The binder covered a target surface made of a hydrophobic helical patch, a cluster of acidic side chains, and a loop and helix presenting asparagine, isoleucine and arginine. The target was a polymerase nucleotidyl transferase domain-containing protein from unclassified Candidatus Sumerlaeota, and the binder was an 82-residue miniprotein that met it with two helices. All structures and binding outcomes here were computed, not measured.

Target sequence: MTVRNRNIDISDEKIEAFCRKWKIRELSLFGSVLREDFGPESDVDFLVVFAPEANWSLLDVIGAEQELSALLGRPVDLVEKQVVKNSANWIRRRHILNTARTVYDG

Starting binder: SKEKEKKLNRLRAKMKRLKRRMNKDMSEIIALYKALKSSEGSGSESSKEEIEEKILYLIAEYQDYKKEYLELEKLLKDVEAQ

In silico complex, binder last:
Amino acid sequence: MTVRNRNIDISDEKIEAFCRKWKIRELSLFGSVLREDFGPESDVDFLVVFAPEANWSLLDVIGAEQELSALLGRPVDLVEKQVVKNSANWIRRRHILNTARTVYDG
Amino acid sequence: SKEKEKKLNRLRAKMKRLKRRMNKDMSEIIALYKALKSSEGSGSESSKEEIEEKILYLIAEYQDYKKEYLELEKLLKDVEAQ
């Protein structure tokens, strides 16, 4: 299976290898990649849950983000699910959490 | 120093992308506000509510991006000082 979403094309094996390397328990798509207004310059937004034993710094997460961007051939934004859950911006919090589409569940 | 420069380049690239997203959000907010004004005499109430909800979402997104940008700016300065 090489396509999980009509707007991006990456093998399940590559996603799995990336997630194992970075100790990711859950990886989900959200934002414009799930919509018809997704274009060639659009970032691909991912919601991520790291395993409890992962203790990544902000720089580590940016590094993981750039590695995934290289795998997809497009800019990527990795957003931690807990950061969204803790956001005071309830409109964005509700929308992201209700619309996210899981692509990896370890 | 090569490791430091890699960290700085990563941070600068992320900050540039955040700024681009903030600018796009602001442009879209302005366009939707104009659409809202144009529909006041002839639009349906549900269509108007949909536009208003999108504007509120984009404002929230802009604010979250700005918060992240300021965080990265502080981290950039810390890395530069090392």
């Amino acid at each position: 299976m090489t396509v999980r979403n009509r707007n991006i094309d990456i093998s399940d094996e590559k996603i799995e290898a990336f997630c194992r390397k970075w100790k990711i328990r859950e990886l989900s798509l959200f934002g414009s990649v799930l919509r018809e207004d997704f274009g060639p310059e659009s970032d691909v937004d991912f919601l991520v849950v790291f395993a409890p034993e992962a203790n990544w710094s902000l720089l580590d997460v940016i590094g993981a983000e750039q590695e995934l961007s290289a795998l997809l051939g497009r800019p990527v934004d990795l957003v931690e699910k807990q950061v969204v859950k803790n956001s005071a911006n309830w409109i964005r919090r509700r929308h992201i959490l209700n619309t996210a589409r899981t692509v990896y569940d370890g | 120093s090569k490791e430091k420069e890699k960290k700085l380049n990563r941070l600068r690239a992320k900050m540039k992308r955040l700024k681009r997203r903030m600018n796009k959000d602001m442009s879209e907010i302005i366009a939707l506000y104009k659409a809202l004004k144009s529909s006041e005499g002839s639009g349906s109430e549900s269509s108007k509510e949909e536009i208003e909800e999108k504007i509120l979402y984009l404002i929230a997104e802009y604010q979250d991006y700005k918060k992240e940008y300021l965080e990265l700016e502080k981290l950039l300065k810390d890395v530069e000082a090392q």

Each trial mutated the baseline, meaning the best binder so far.

## Trial 1: Ala60, Asp64 and Leu75

The first variant had glycine in place of Ala60, lysine in place of Asp64 and glutamate in place of Leu75. On the target, Ala60 had touched Asn89, Asp64 had bonded to Asn89 and Arg92, and Leu75 had rested against Leu58 and Leu59. Predicted affinity worsened sharply. No reliable pose emerged. Lysine may have repelled the target's Arg92, but its effect was not isolated.

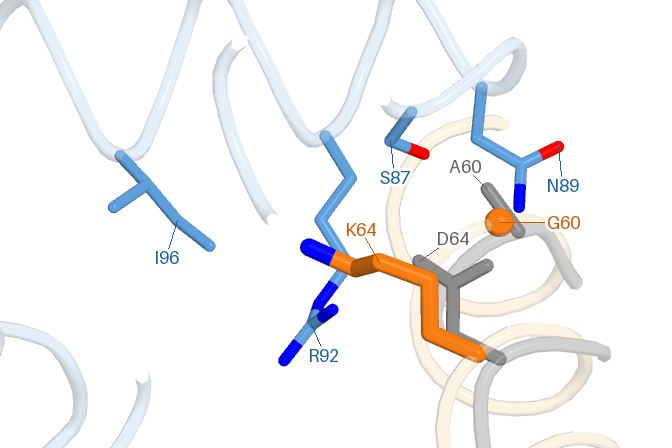
Lysine in place of Asp64 and glycine in place of Ala60, overlaid on the earlier pose near target Asn89 and Arg92, with old side chains gray, new ones orange and target residues blue. The close-ups each come from a single predicted structure, whose polar contacts are dashed; the text follows the consensus of the predictions, so the two can differ.

## Trial 2: Gln63

Glycine went in place of Gln63, which had grazed the target's Asn89. With this mutation, the target was predicted to find the binder an essentially unchanged partner, and the baseline stood. Glycine made no lasting contact, and the glutamine had probably contributed little.

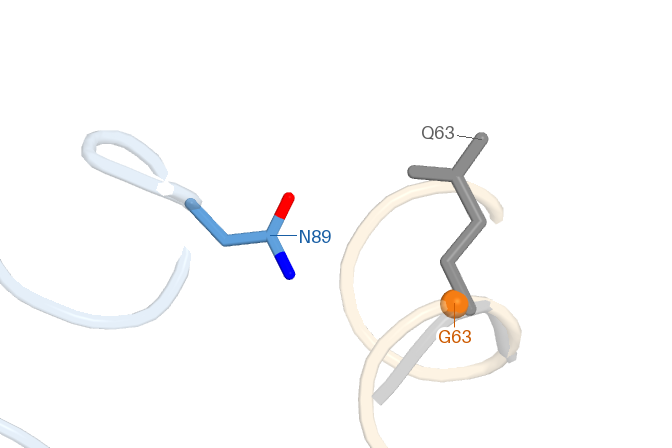
Glycine in place of Gln63, near target Asn89.

## Trial 3: Asp64

Proline went in place of Asp64, which had hydrogen-bonded to the target's Asn89 and formed a salt bridge with its Arg92. The variant was expected to be less able to bind and was dropped. It could not be placed with confidence. Proline lacks the carboxylate and tends to disrupt helices, so either could have mattered.

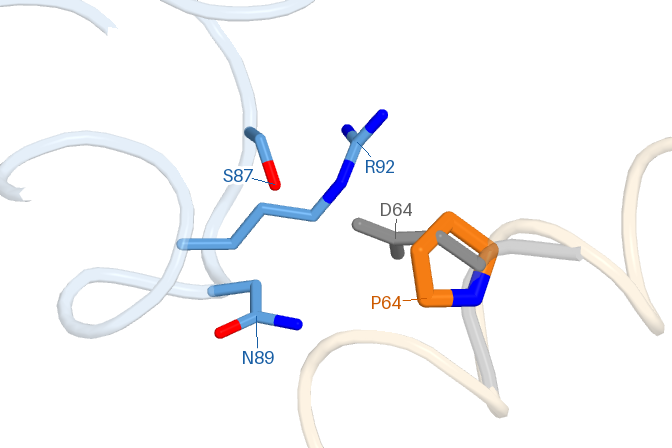
Proline in place of Asp64, near target Ser87, Asn89 and Arg92.

## Trial 4: Lys54

Arginine went in place of Lys54, whose positive charge had sat near the target's Arg35. This mutation was predicted to benefit binding and entered the baseline. Arginine faced the same like charge. The binder's Glu68 no longer lay close to the target's Asp77, but the contacts did not clearly explain the gain.

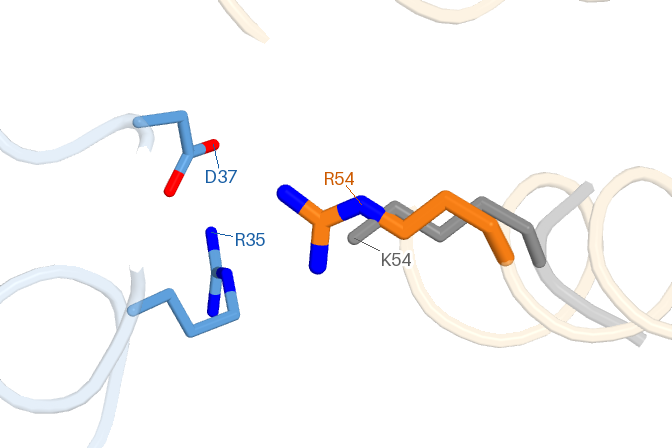
Arginine in place of Lys54, near target Arg35 and Asp37.

## Trial 5: Glu28 and Leu56

Isoleucine went in place of Glu28, which had no lasting target contact, and asparagine in place of Leu56, which had leaned on the target's Ile91. Against the baseline, the variant ranked lower for predicted binding. Ile28 found no partner and Asn56 only brushed Ile91, suggesting lost packing, although neither mutation was tested alone.

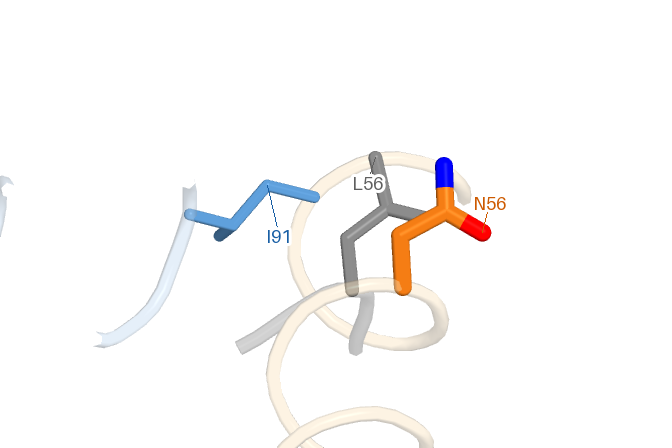
Asparagine in place of Leu56, near target Ile91.

## Trial 6: Lys14, Glu28 and Glu61

This trial put glutamate in place of Lys14, proline in place of Glu28 and tryptophan in place of Glu61. Lys14 had touched the target's Ile62 and paired with its Glu65 and Asp77, Glu61 had paired with its Arg92, and Glu28 had no partner. Computed affinity fell steeply.

Glu14 now faced a like charge in the target's Glu65, while Trp61 lay against its Phe30, Arg92 and Ile96 without a salt bridge. Lost charge pairs and a proline within the first helix could all have contributed.

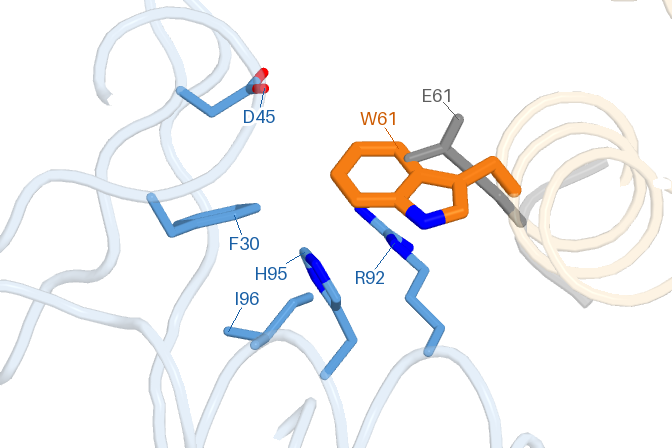
Tryptophan in place of Glu61, near target Phe30, Arg92 and Ile96.

## Trial 7: Asp64 and Leu75

Serine went in place of Asp64, partner to the target's Asn89 and Arg92, and isoleucine in place of Leu75, which had covered its Leu58 and Leu59. With both built in, the target was predicted to find the binder a far looser partner. The pose was uncertain. Every replacement of Asp64 had accompanied a decline, suggesting that its carboxylate mattered, though Ile75 may have shared the blame.

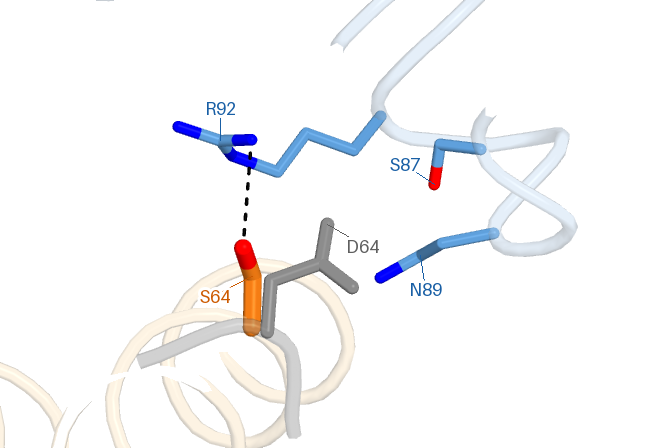
Serine in place of Asp64, near target Ser87, Asn89 and Arg92.

## Trial 8: Arg17

Tyrosine went in place of Arg17, which in the baseline formed a salt bridge with the target's Glu65. The variant was expected to be better able to bind and became the baseline. Tyr17 settled against the target's Asp43, Pro75 and Asp77. The binder's Tyr65 also gained a hydrogen bond to Asp77, and its Leu72 reached the target's Ile62. The broad ring's packing apparently outweighed an ion pair.

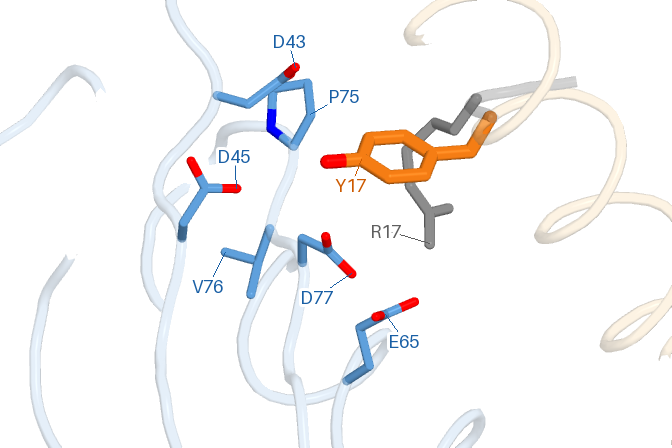
Tyrosine in place of Arg17, near target Asp43, Glu65, Pro75 and Asp77.

## Trial 9: Ala60

Serine went in place of Ala60, which had met the target's Asn89 through packing and a backbone hydrogen bond. The mutation was predicted to be detrimental to binding. Ser60 kept the bond but packed against the target's Ile91, which the binder's Leu56 stopped touching. The larger side chain may have competed with that leucine.

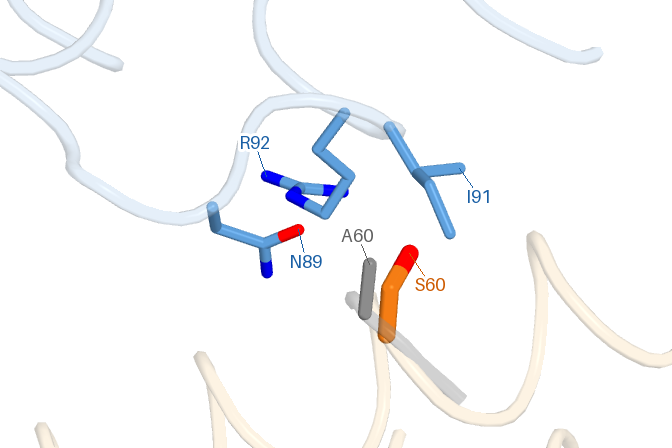
Serine in place of Ala60, near target Asn89 and Ile91.

## Trial 10: Arg21

Glutamine went in place of Arg21, which had formed salt bridges with the target's Asp43 and Asp45. Compared with the baseline, the variant ranked far lower for modelled binding. No dependable pose was found, plausibly because a neutral amide could not replace a positive charge at the acidic cluster.

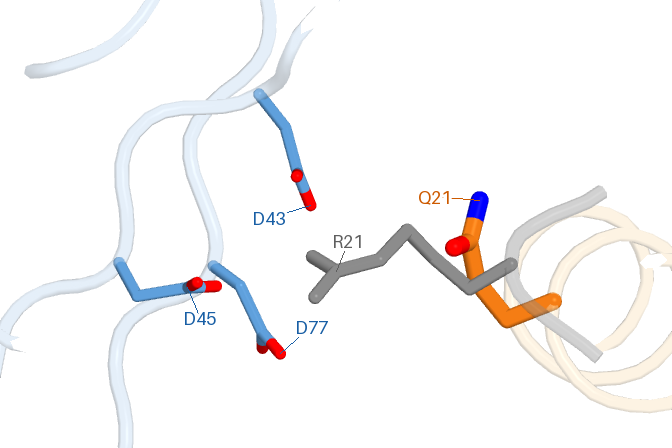
Glutamine in place of Arg21, near target Asp43, Asp45 and Asp77.

## Trial 11: Tyr17, Arg21 and Tyr57

This variant had arginine in place of Tyr17, lysine in place of Arg21 and tryptophan in place of Tyr57. On the target, Tyr17 had covered Asp43, Pro75 and Asp77, Arg21 had bridged Asp43 and Asp45, and Tyr57 had touched Arg92 and His95. Predicted affinity worsened greatly.

Arg17 and Lys21 both formed salt bridges, but neither to the target's Asp45, and Trp57 kept only His95. Charge alone seemed unable to make up for lost fit, although the mutations' effects could not be separated.

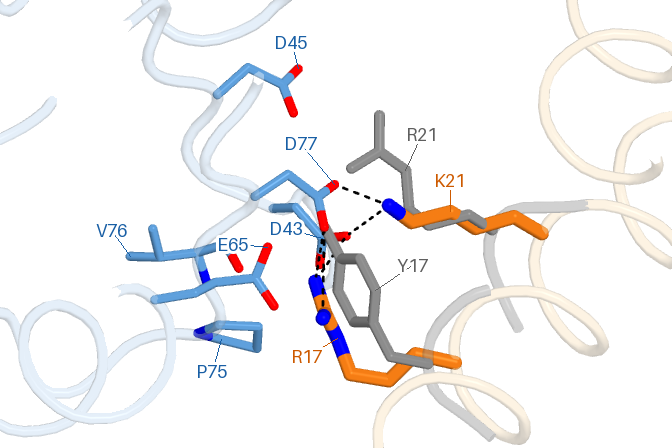
Arginine in place of Tyr17 and lysine in place of Arg21, near target Asp43, Asp45, Glu65 and Asp77.

## Trial 12: Arg21

Alanine went in place of Arg21, the partner of the target's Asp43 and Asp45. The target was expected to find this binder a much looser partner. Ala21 made no lasting contact, and the binder's Glu61 lost its salt bridge to the target's Arg92. As with glutamine, the likely cause was the loss of arginine's long, charged side chain.

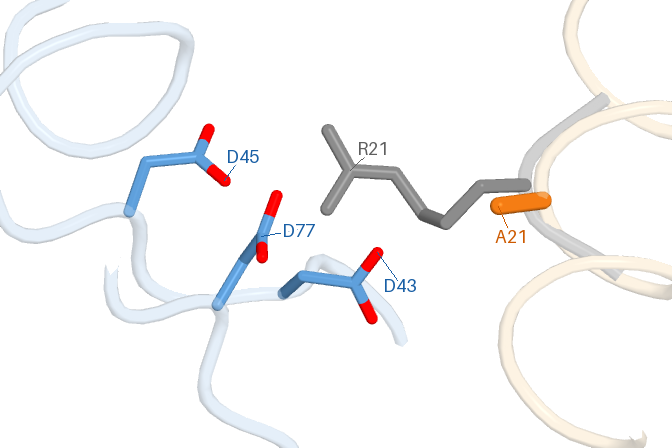
Alanine in place of Arg21, near target Asp43, Asp45 and Asp77.

## Trial 13: Arg10, Met15 and Leu56

Leucine went in place of both Arg10 and Met15, and glutamate in place of Leu56. Arg10 had touched the target's Ile62, Gly63 and Gln66, Leu56 had touched its Ile91, and Met15 had no steady partner. The variant was predicted to be better able to bind, and all three mutations were kept.

Leu10 retained the Ile62 contact and the backbone bond to Gln66, Glu56 still reached Ile91, and Leu15 stayed off the interface. The binder's Tyr57 gained a hydrogen bond to the target's Arg92. Leucine may have suited the hydrophobic patch, but no single mutation could be credited.

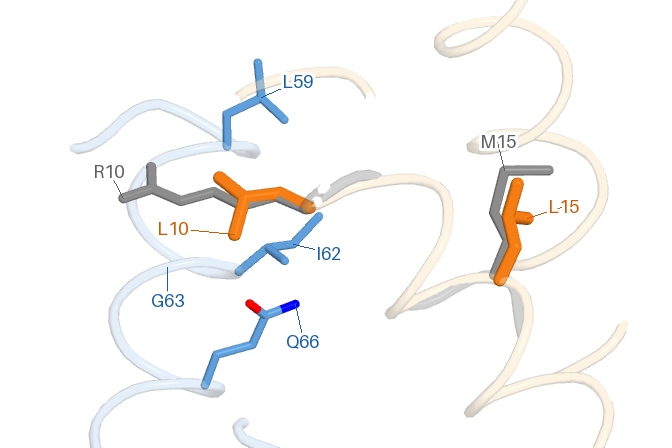
Leucine in place of Arg10 and Met15, with target Leu59, Ile62, Gly63 and Gln66.

## Trial 14: Ser47 and Ala60

Glutamate went in place of Ser47, which had no steady partner, and serine in place of Ala60, which now touched the target's Asn89 and Ile91. The pair was predicted to be roughly neutral for binding and was not kept. Glu47 stayed free, and Ser60 preserved alanine's contacts. Unlike Leu56 earlier, the binder's Glu56 held on to Ile91, perhaps making serine tolerable, though Glu47 might also have compensated.

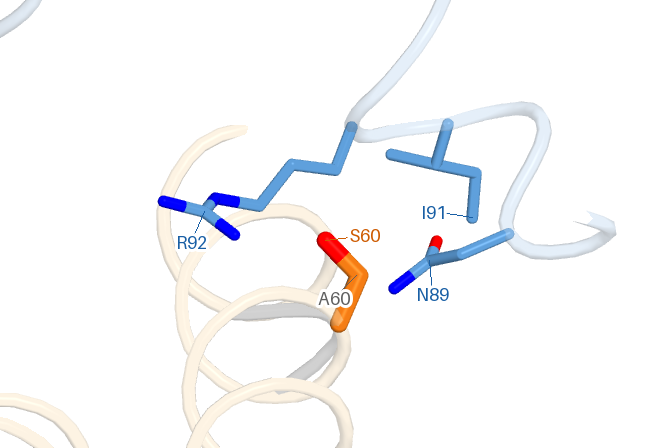
Serine in place of Ala60, near target Asn89, Ile91 and Arg92.

## Trial 15: Ala13 and Tyr33

Threonine went in place of Ala13, which had skimmed the target's Gln66, and arginine in place of Tyr33, which had no lasting contact. Benchmarked against the baseline, the variant ranked higher for predicted binding and replaced it. Thr13 packed against Gln66, possibly filling a gap. Arg33 stayed off the interface, though an indirect contribution remained possible.

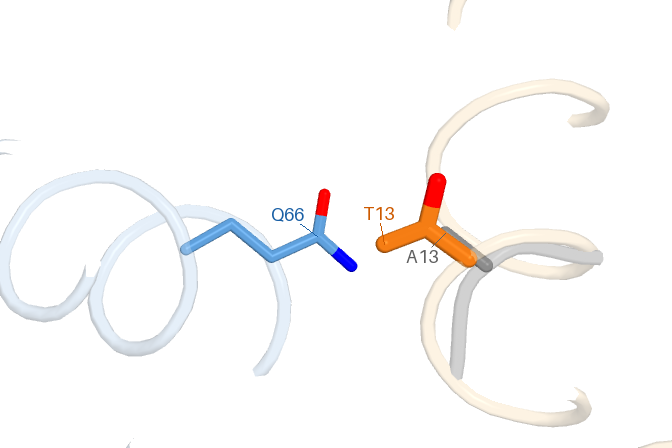
Threonine in place of Ala13, near target Gln66.

## Trial 16: Glu61

Tryptophan went in place of Glu61, a salt-bridge partner of the target's Arg92. Modelled affinity worsened. Trp61 spread across the target's Phe30, Arg92 and Ile96, but the salt bridge vanished and the binder's Tyr57 lost its hold on Arg92. The added hydrophobic contact apparently did not repay those losses.

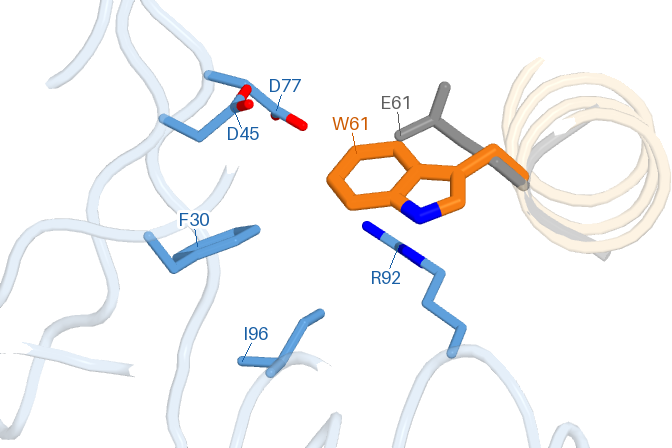
Tryptophan in place of Glu61, with target Phe30, Arg92 and Ile96.

## Trial 17: Lys14, Arg20 and Glu61

This trial put tyrosine in place of Lys14, asparagine in place of Arg20 and aspartate in place of Glu61. On the target, Lys14 had paired with Glu65 and Asp77, Arg20 with Asp43, and Glu61 with Arg92. The target was predicted to find this variant a far looser partner. No trustworthy pose emerged. Removing positive charges and shortening the acid may each have cost salt bridges.

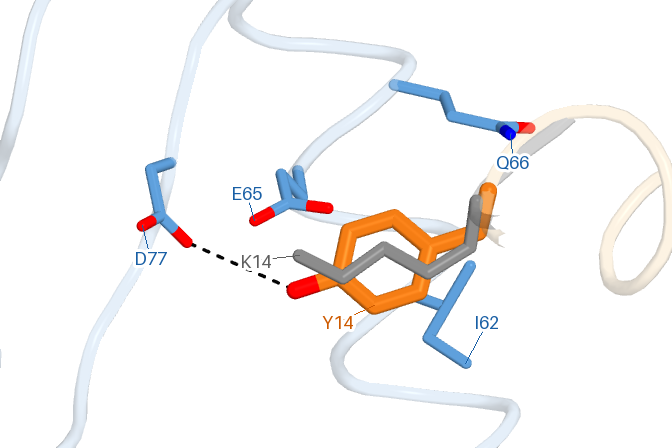
Tyrosine in place of Lys14, near target Ile62, Glu65 and Asp77.

## The design and its interface

The best design overall was: SKEKEKKLNLLRTKLKYLKRRMNKDMSEIIALRKALKSSEGSGSESSKEEIEERIEYLIAEYQDYKKEYLELEKLLKDVEAQ

It carried Leu10, Thr13, Leu15, Tyr17, Arg33, Arg54 and Glu56, ranked far above the start for predicted binding, and had a confidently modelled interface.

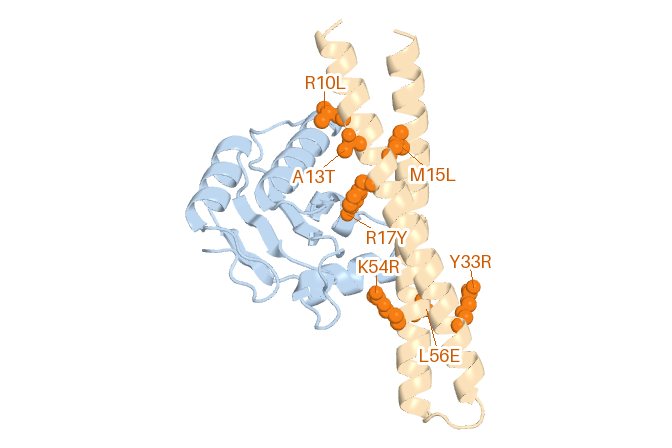
The whole final complex, with the target pale blue, the binder pale orange and side chains that differ from the start as orange spheres.

At the target's acidic cluster, the predictions favored positive binder residues: above all Arg21 facing Asp43 and Asp45, with Lys14 and Arg20 supported only by combined mutations. Beside them, tyrosine was preferred to arginine at position 17. Around the target's Asn89 and Arg92, they favored the binder's acidic Glu61 and Asp64, alongside Tyr57, a small residue at 60 and a side chain at 56 long enough to reach the target's Ile91. The binder's Leu10, Leu11 and Leu72 covered the hydrophobic patch, with Thr13 nearby against the target's Gln66.

The predictions argued against replacing Arg21 or Asp64, trading the Glu61 salt bridge for bulk and, less directly, reversing paired charges or putting proline in either helix.